# Reading a minibinder's interface with CpcD

The starting design is a 79-residue minibinder that sits against cyanobacterial CpcD using its fourth strand and second helix.

Target sequence: MTSKKPSDKASSKKQAPPASPPSPPPASSGGLKVQVIYLAARSGSAKSPAKDALWFATYPIIPRTGDCLFRDGMYYRVERVFLYENTAPGWCADIEVSYYGRR

Starting binder: QAYERFLRSSGKVKRLDLGDWRVLYLSKRVGDKYIAGYLVLKKVGDRWEPVRFSFLRAKEPFSEERLENFARLYVKASQ

Computed backbone of the complex, before any changes:
């Protein structure tokens, strides 16, 4: 009776990280204020935050779709960016995010 | 303004008042998605001044509880 020892040589399933974001220039006093919005998914993973969230953040550039934002030990992927014309000073976009992963 | 047309044309607008903050909001279906609009106002003297207008989008309807919770989050985040 030969015992079978399956050897799983799975193709390496590497998630190549996206290119590192460039270092922003030193912040001036006029960073771009955005509102970040997280809608909790009903069928999200056990690791995703269960409650909706909303916070302000300031960036040297407005985050773009596909970027990941770090907050409270978690990465959030930017899904949509809504830009506003002629806004009050200091606010120019809403950013919708989804849970991407933990650090 | 687009936010005024959104609020007027879409039926019942809900209101949350918390001190000097006010949020006018409602949700409606647009195509295959649901949109919730939020107008945040701050009382300055005798007038209510707009501070922020924002939309949320979802594939499922927003429950009334979820809509109100976001209105509270908008006030909290604006302080």
């Amino acid at each position: 009776m030969t015992s079978k020892k399956p050897s799983d040589k799975a193709s390496s399933k590497k998630q190549a990280p996206p290119a590192s974001p460039p270092s922003p220039p030193p912040a001036s006093s006029g960073g771009l204020k955005v509102q970040v919005i997280y809608l909790a998914a009903r069928s999200g993973s056990a690791k995703s935050p269960a409650k909706d969230a909303l916070w302000f953040a300031t960036y040297p550039i407005i985050p773009r779709t596909g970027d990941c934002l770090f907050r409270d030990g978690m990465y959030y992927r930017v899904e949509r960016v809504f830009l506003y014309e002629n806004t009050a000073p200091g606010w120019c976009a809403d950013i919708e995010v989804s849970y991407y992963g933990r650090r | 303004q687009a936010y005024e047309r959104f609020l007027r044309s879409s039926g019942k607008v809900k209101r949350l008042d918390l001190g000097d903050w006010r949020v006018l909001y409602l949700s409606k279906r647009v195509g295959d998605k649901y949109i919730a609009g939020y107008l945040v106002l701050k009382k300055v003297g005798d007038r209510w001044e707009p501070v922020r207008f924002s939309f949320l989008r979802a594939k499922e309807p927003f429950s009334e509880e979820r809509l109100e919770n976001f209105a509270r989050l908008y006030v909290k985040a604006s302080q």

The binder's strand 4 meets target Q35, I37, F56, F82, W91, D94 and E96, while helix 2 reaches from target L39, A40 and D52 across to F56. Every structure and binding effect described here is a computational prediction, not a measurement.

All mutations are in the binder. Each mutant is built from and compared with the template, the best design so far.

## 1. F53M and R66Y

On strand 4, F53 grazes target Y84, W91 and D94. On helix 2, R66 forms a salt bridge with target D52 and hydrogen-bonds to the A40 backbone. What happens to predicted binding with F53M and R66Y?

It gets much weaker, and the binder cannot be placed reliably. Tyrosine cannot supply arginine's charge, a plausible cause, though F53M may contribute.

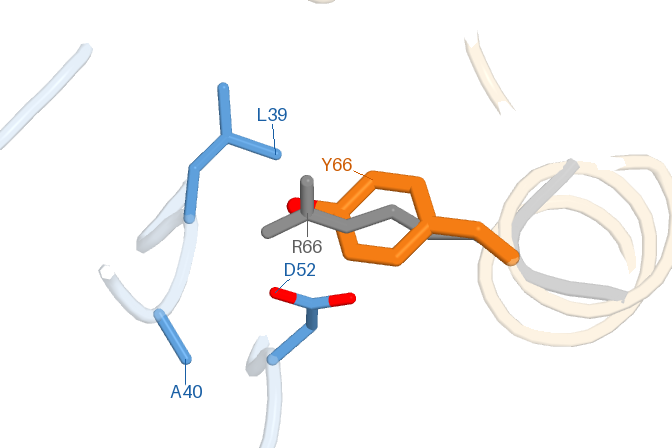
R66Y on the template's pose near target L39, A40 and D52, with the old side chain gray, the new one orange and target residues blue. Each close-up shows one of several predicted models, with close polar atoms joined by dashes; the text counts only contacts that most of the models share.

## 2. L56A

L56, on strand 4, rests against target I37. Should we expect L56A to boost binding?

No, expect a steep decline, with no dependable docking. Alanine is probably too short to maintain this hydrophobic contact.

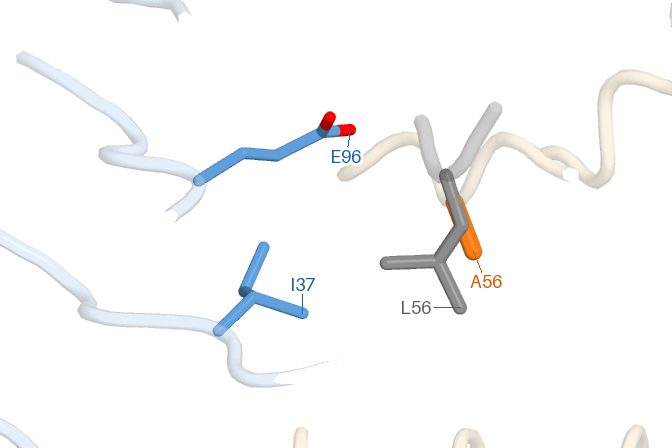
L56A on the template's pose, near target I37 and E96.

## 3. A77L

A77, on helix 2, touches target F56. Does A77L compromise predicted recognition?

No, recognition improves greatly, and this mutant becomes the template. Leucine reaches target L54, W55 and F56, plausibly burying more nonpolar surface. Binder L73 also gains target L54, and binder R57 a hydrogen bond to target Y84.

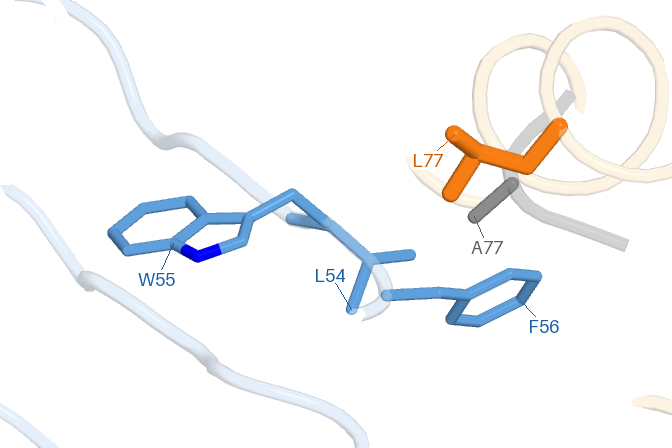
A77L beside target L54, W55 and F56.

## 4. R57L and F70K

Strand 4's R57 lies against target F82, hydrogen-bonds to Y84 and pairs with D94. Helix 2's F70 covers target I37, L39, D52 and L54. Is R57L with F70K predicted to improve on the template?

No, it is a large step backward, leaving the pose uncertain. Removing a salt bridge and putting charge on a largely hydrophobic patch could each be responsible.

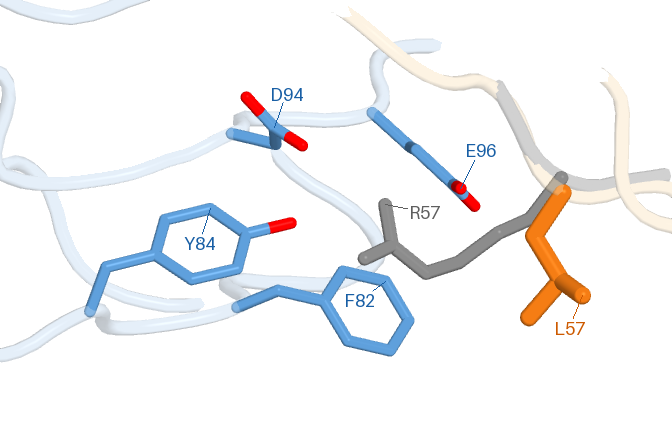
R57L on the template's pose, near target F82, Y84, D94 and E96.

## 5. R57N

How does R57N alone, at that same contact with target F82, Y84 and D94, alter predicted recognition?

Recognition worsens sharply. Asparagine still touches F82 and hydrogen-bonds to Y84 and D94, but the salt bridge goes and the pose shifts. Binder R52 leaves target F56 and W91, and binder Y74 stops packing against target Q35. Arginine's reach and charge both seem useful.

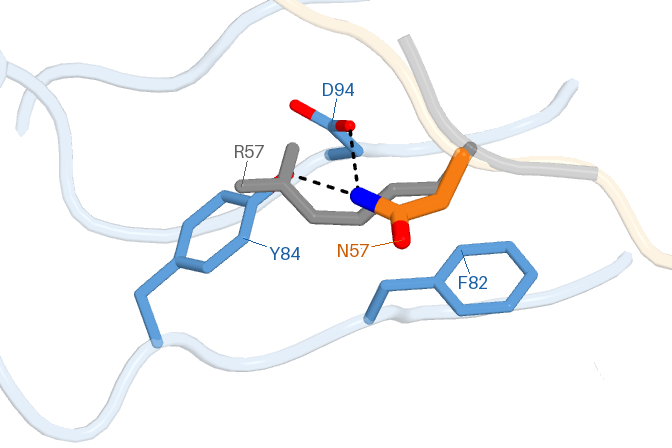
R57N near target F82, Y84 and D94, with the old binder laid onto the new pose.

## 6. K28H and K33E

Neither K28 on strand 2 nor K33 on strand 3 touches the target steadily. What happens to predicted binding with K28H and K33E?

It improves, and both mutations enter the template. H28 makes no steady contact, while E33 forms a salt bridge with target R80. Charge pairing may help, but neither mutation is tested alone.

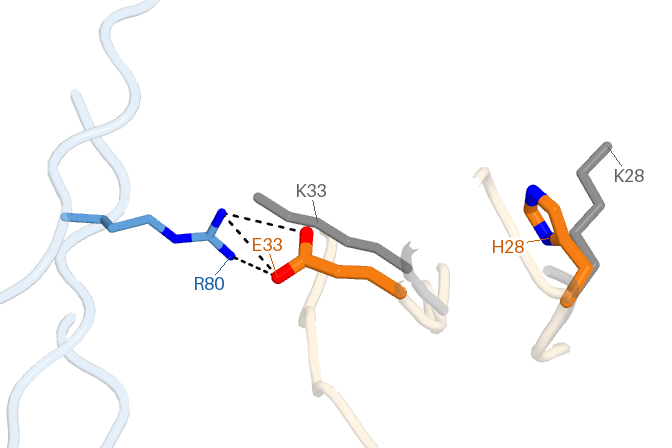
K33E and K28H, shown with target R80.

## 7. F55H and E60M

The backbone of F55, on strand 4, hydrogen-bonds to target Q35, and loop residue E60 brushes target R42. Should we expect F55H with E60M to boost binding?

No, expect a large decline, without a trustworthy pose. Histidine can make the same backbone bond, so the contacts offer little explanation.

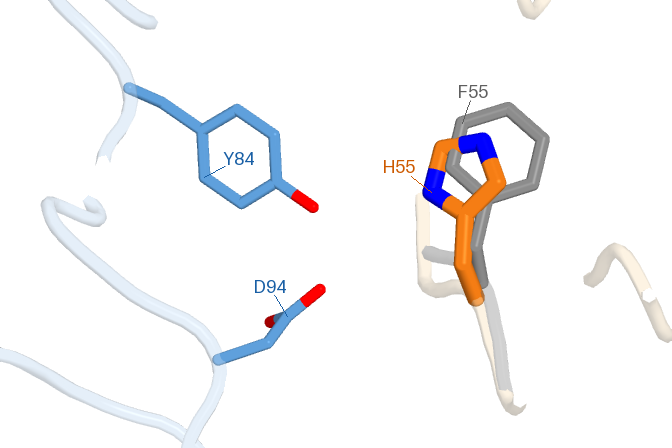
F55H on the template's pose, near target Y84 and D94.

## 8. F70L

F70 now lies against target L39, D52 and L54. Does F70L compromise predicted recognition?

Yes, severely. Leucine keeps L39 and D52 but loses L54, and the pose shifts. Despite new contacts elsewhere, including binder F62 with target L39, binder Y74 loses its hydrogen bond to target Q35. The broad phenyl ring probably helps seat the helix.

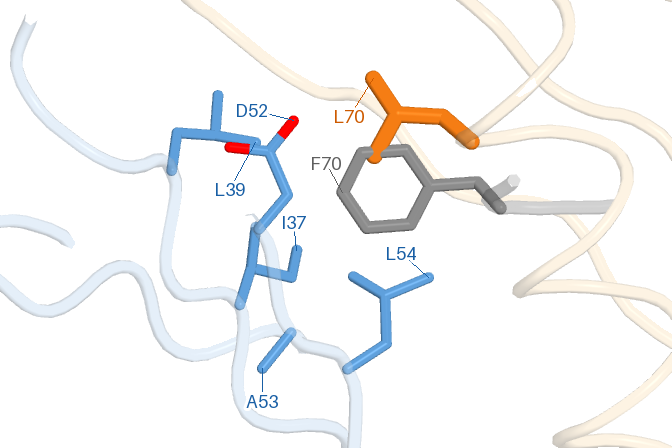
F70L among target I37, L39, D52, A53 and L54.

## 9. S10P and F55R

Loop residue S10 has no steady target contact, and F55 bonds to target Q35 through its backbone. Is S10P with F55R predicted to beat the template?

No, it falls far behind, and no clear binding arrangement emerges. Either mutation might disturb the binder's own fold, which the contacts cannot establish.

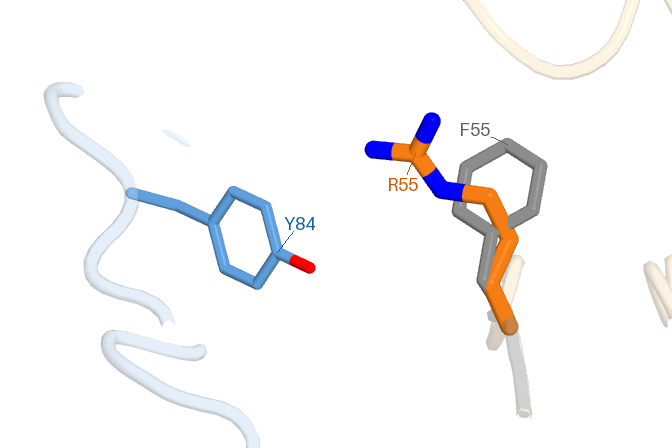
F55R on the template's pose, near target Y84.

## 10. L7R and Y74L

L7, on helix 1, makes no lasting target contact. Y74, on helix 2, hydrogen-bonds to target Q35 and lies against Q35, L54 and F56. How do L7R and Y74L alter predicted recognition?

Recognition worsens greatly, and the docking becomes unreliable. Leucine lacks tyrosine's ring and hydroxyl, while L7R might add harm within the binder.

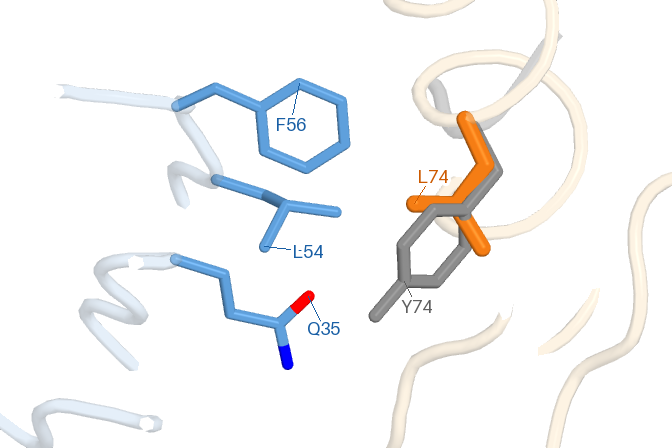
Y74L on the template's pose, near target Q35, L54 and F56.

## 11. R57K and F70Y

R57 engages target F82, Y84 and D94, and F70 meets target L39, D52 and L54. What happens to predicted binding with R57K and F70Y?

It gets much weaker, with no credible placement. Charge and aromaticity survive, so lysine's lack of a guanidinium group or tyrosine's extra hydroxyl may matter.

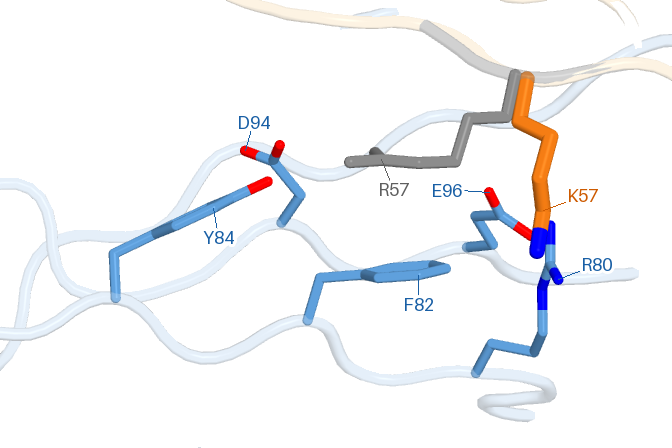
R57K on the template's pose, near target R80, F82, Y84, D94 and E96.

## 12. F70G and Y74A

Both rings meet target L54, and Y74 also bonds to target Q35. Should we expect F70G with Y74A to boost binding?

No, expect a steep drop and an unresolved pose. Much of the helix's contact surface disappears, and glycine may loosen the helix itself.

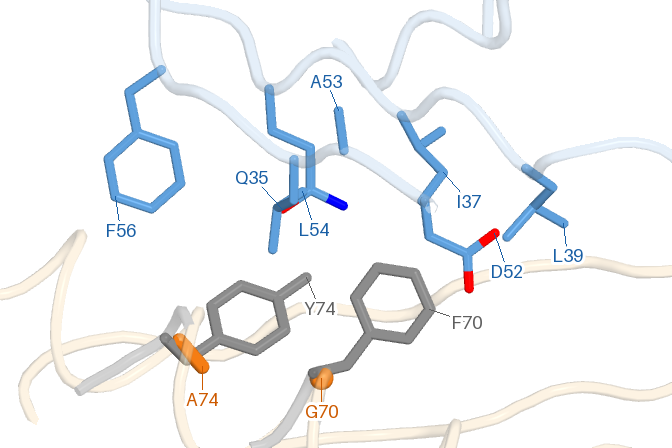
F70G and Y74A on the template's pose, near target Q35, I37, L39, D52, A53, L54 and F56.

## 13. R52P and L56F

On strand 4, R52 leans against target F56 and W91, and L56 against target I37. Do R52P and L56F compromise predicted recognition?

Yes, heavily, and the binder's position becomes doubtful. Proline may distort the strand, or phenylalanine may crowd I37.

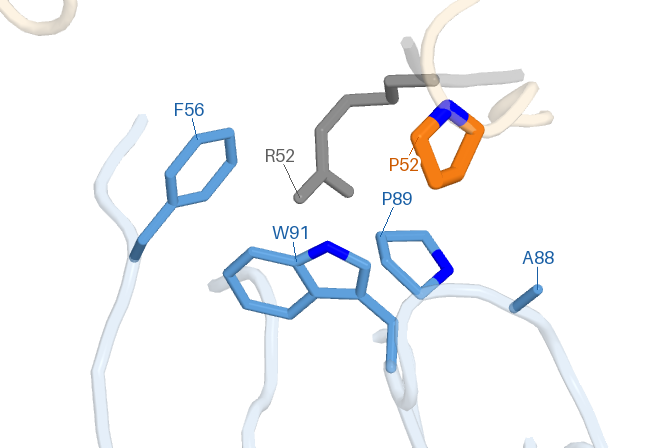
R52P on the template's pose, near target F56, A88, P89 and W91.

## 14. R52I and L77A

R52 contacts target F56 and W91, while L77 contacts target L54 and F56. Is R52I with L77A, which restores the original alanine, predicted to improve on the template?

Yes, and both mutations carry forward. I52 keeps both aromatic partners, and A77 keeps only F56. Binder S54 gains target W91, and binder L73 gains target A53. Isoleucine suits strands and nonpolar rings, perhaps making leucine's earlier benefit dispensable, though the two effects are not separated.

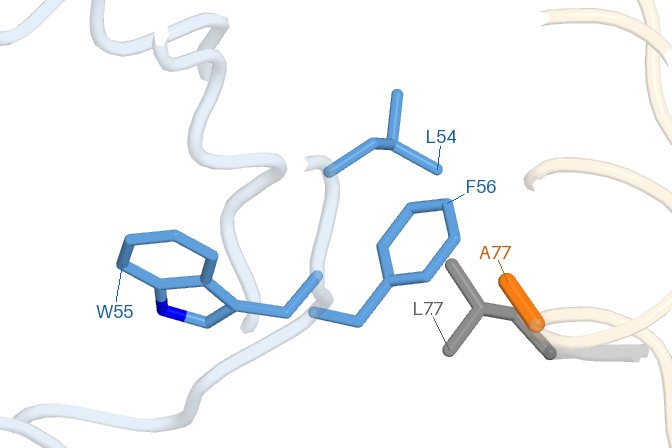
L77A beside target L54, W55 and F56.

## 15. L56V and R66H

L56 touches target I37, while R66 touches target L39 and bonds to A40 and D52. How do L56V and R66H alter predicted recognition?

Recognition worsens markedly, without a dependable pose. Both replacements are shorter and histidine is mostly neutral, so either contact could fail.

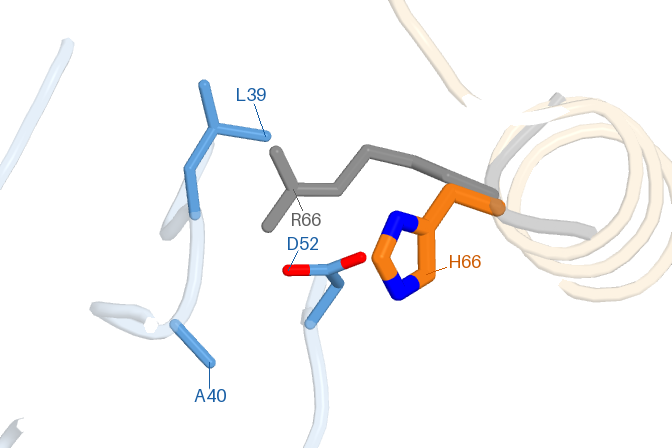
R66H on the template's pose, near target L39, A40 and D52.

## 16. S10P and F53L

S10 lacks steady target contacts, and F53 only skims target P89 and W91. What happens to predicted binding with S10P and F53L?

It gets much weaker. P10 and L53 behave like their predecessors at the interface, so their contacts do not explain the loss.

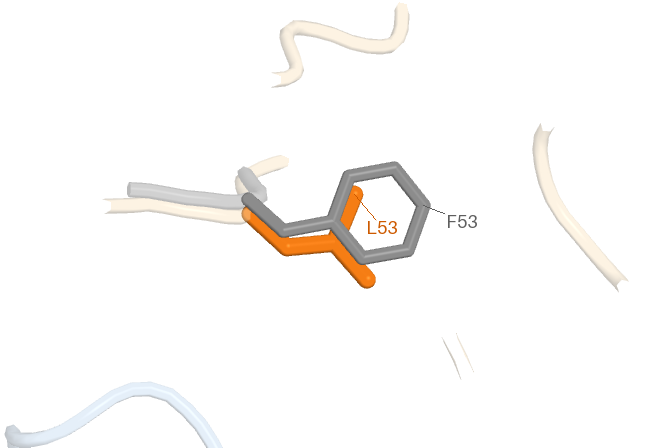
F53L, with no target residue close enough to draw.

## 17. L26A and Y74L

L26, on strand 2, has no regular target partner, while Y74 bonds to target Q35 and touches L54. Should we expect L26A with Y74L to boost binding?

No, expect a decline. A26 stays out of contact, and L74 keeps L54 but loses Q35. Binder F53 gains target Q35, Y84 and W91, but the losses include binder R57's salt bridge to target D94. The missing tyrosine is a likely contributor, though L26A may share responsibility.

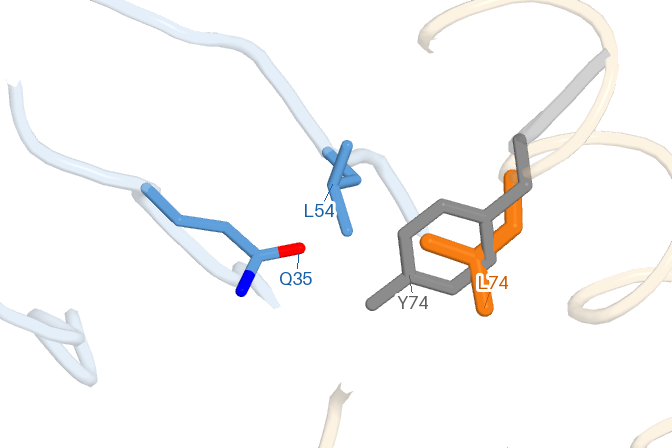
Y74L beside target Q35 and L54.

## 18. E33R and F53E

E33 pairs with target R80, and F53 grazes target P89 and W91. Do E33R and F53E compromise predicted recognition?

No, recognition is roughly unchanged, and the template stays. R33 loses the salt bridge, while E53 remains marginal. Unless the effects cancel, neither that bridge nor the ring at binder position 53 is essential.

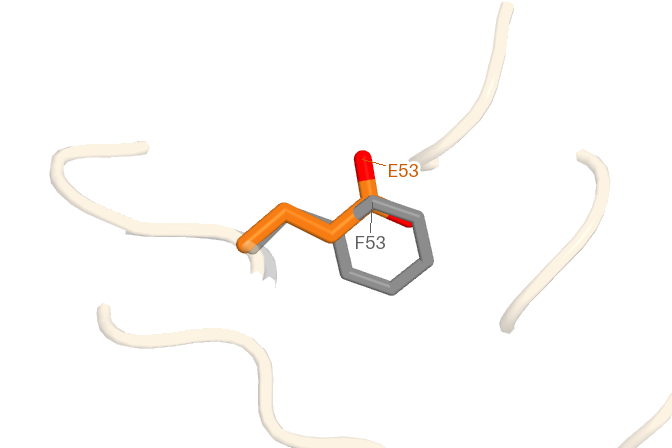
F53E, with no target residue near enough to show.

## 19. R66N and Y74I

R66 engages target L39, A40 and D52, and Y74 engages target Q35 and L54. Is R66N with Y74I predicted to improve on the template?

No, it is a major step backward, with no convincing pose. Losing both the charge and the hydroxyl probably deprives helix 2 of its polar anchors.

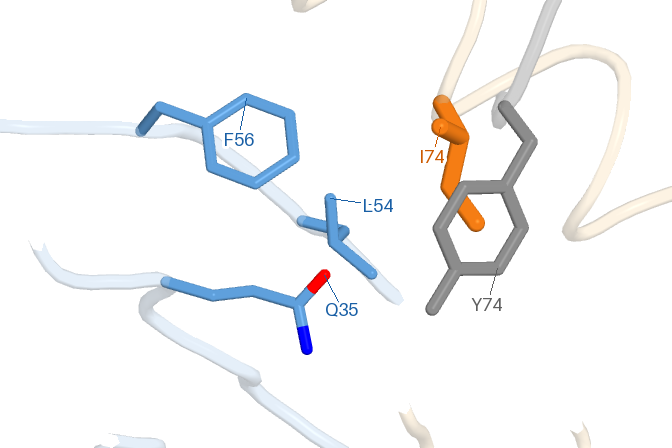
Y74I on the template's pose, near target Q35, L54 and F56.

## What CpcD wants from a binder

The best design is mutant 14, carrying K28H, K33E and R52I. It is predicted to bind far better than the start, with a confidently modelled interface.

Final binder: QAYERFLRSSGKVKRLDLGDWRVLYLSHRVGDEYIAGYLVLKKVGDRWEPVIFSFLRAKEPFSEERLENFARLYVKASQ

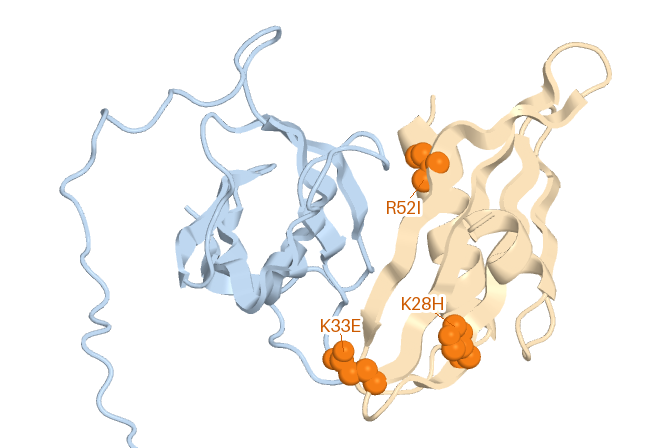
The final complex, with the target pale blue, the binder pale orange and side chains that differ from the start as orange spheres.

On the binder's strand 4, the predictions favor leucine at 56 against target I37, and arginine at 57 against target F82 and D94. Isoleucine at 52 appears to suit target F56 and W91.

On helix 2, they favor phenylalanine at 70 over target I37, L39 and L54. Arginine at 66, pairing with target D52, and tyrosine at 74, bonding to target Q35, also look valuable, though neither is changed alone. Binder position 77, beside target F56, accepts leucine or alanine, depending on its background. Glutamate at binder position 33 complements target R80 but seems optional.

The predictions argue against shortening binder L56, R57 or F70, and against assuming that a similar side chain will do. With less certainty, since the evidence comes from paired mutations, they also discourage replacing binder F55 or putting proline at 10 or 52.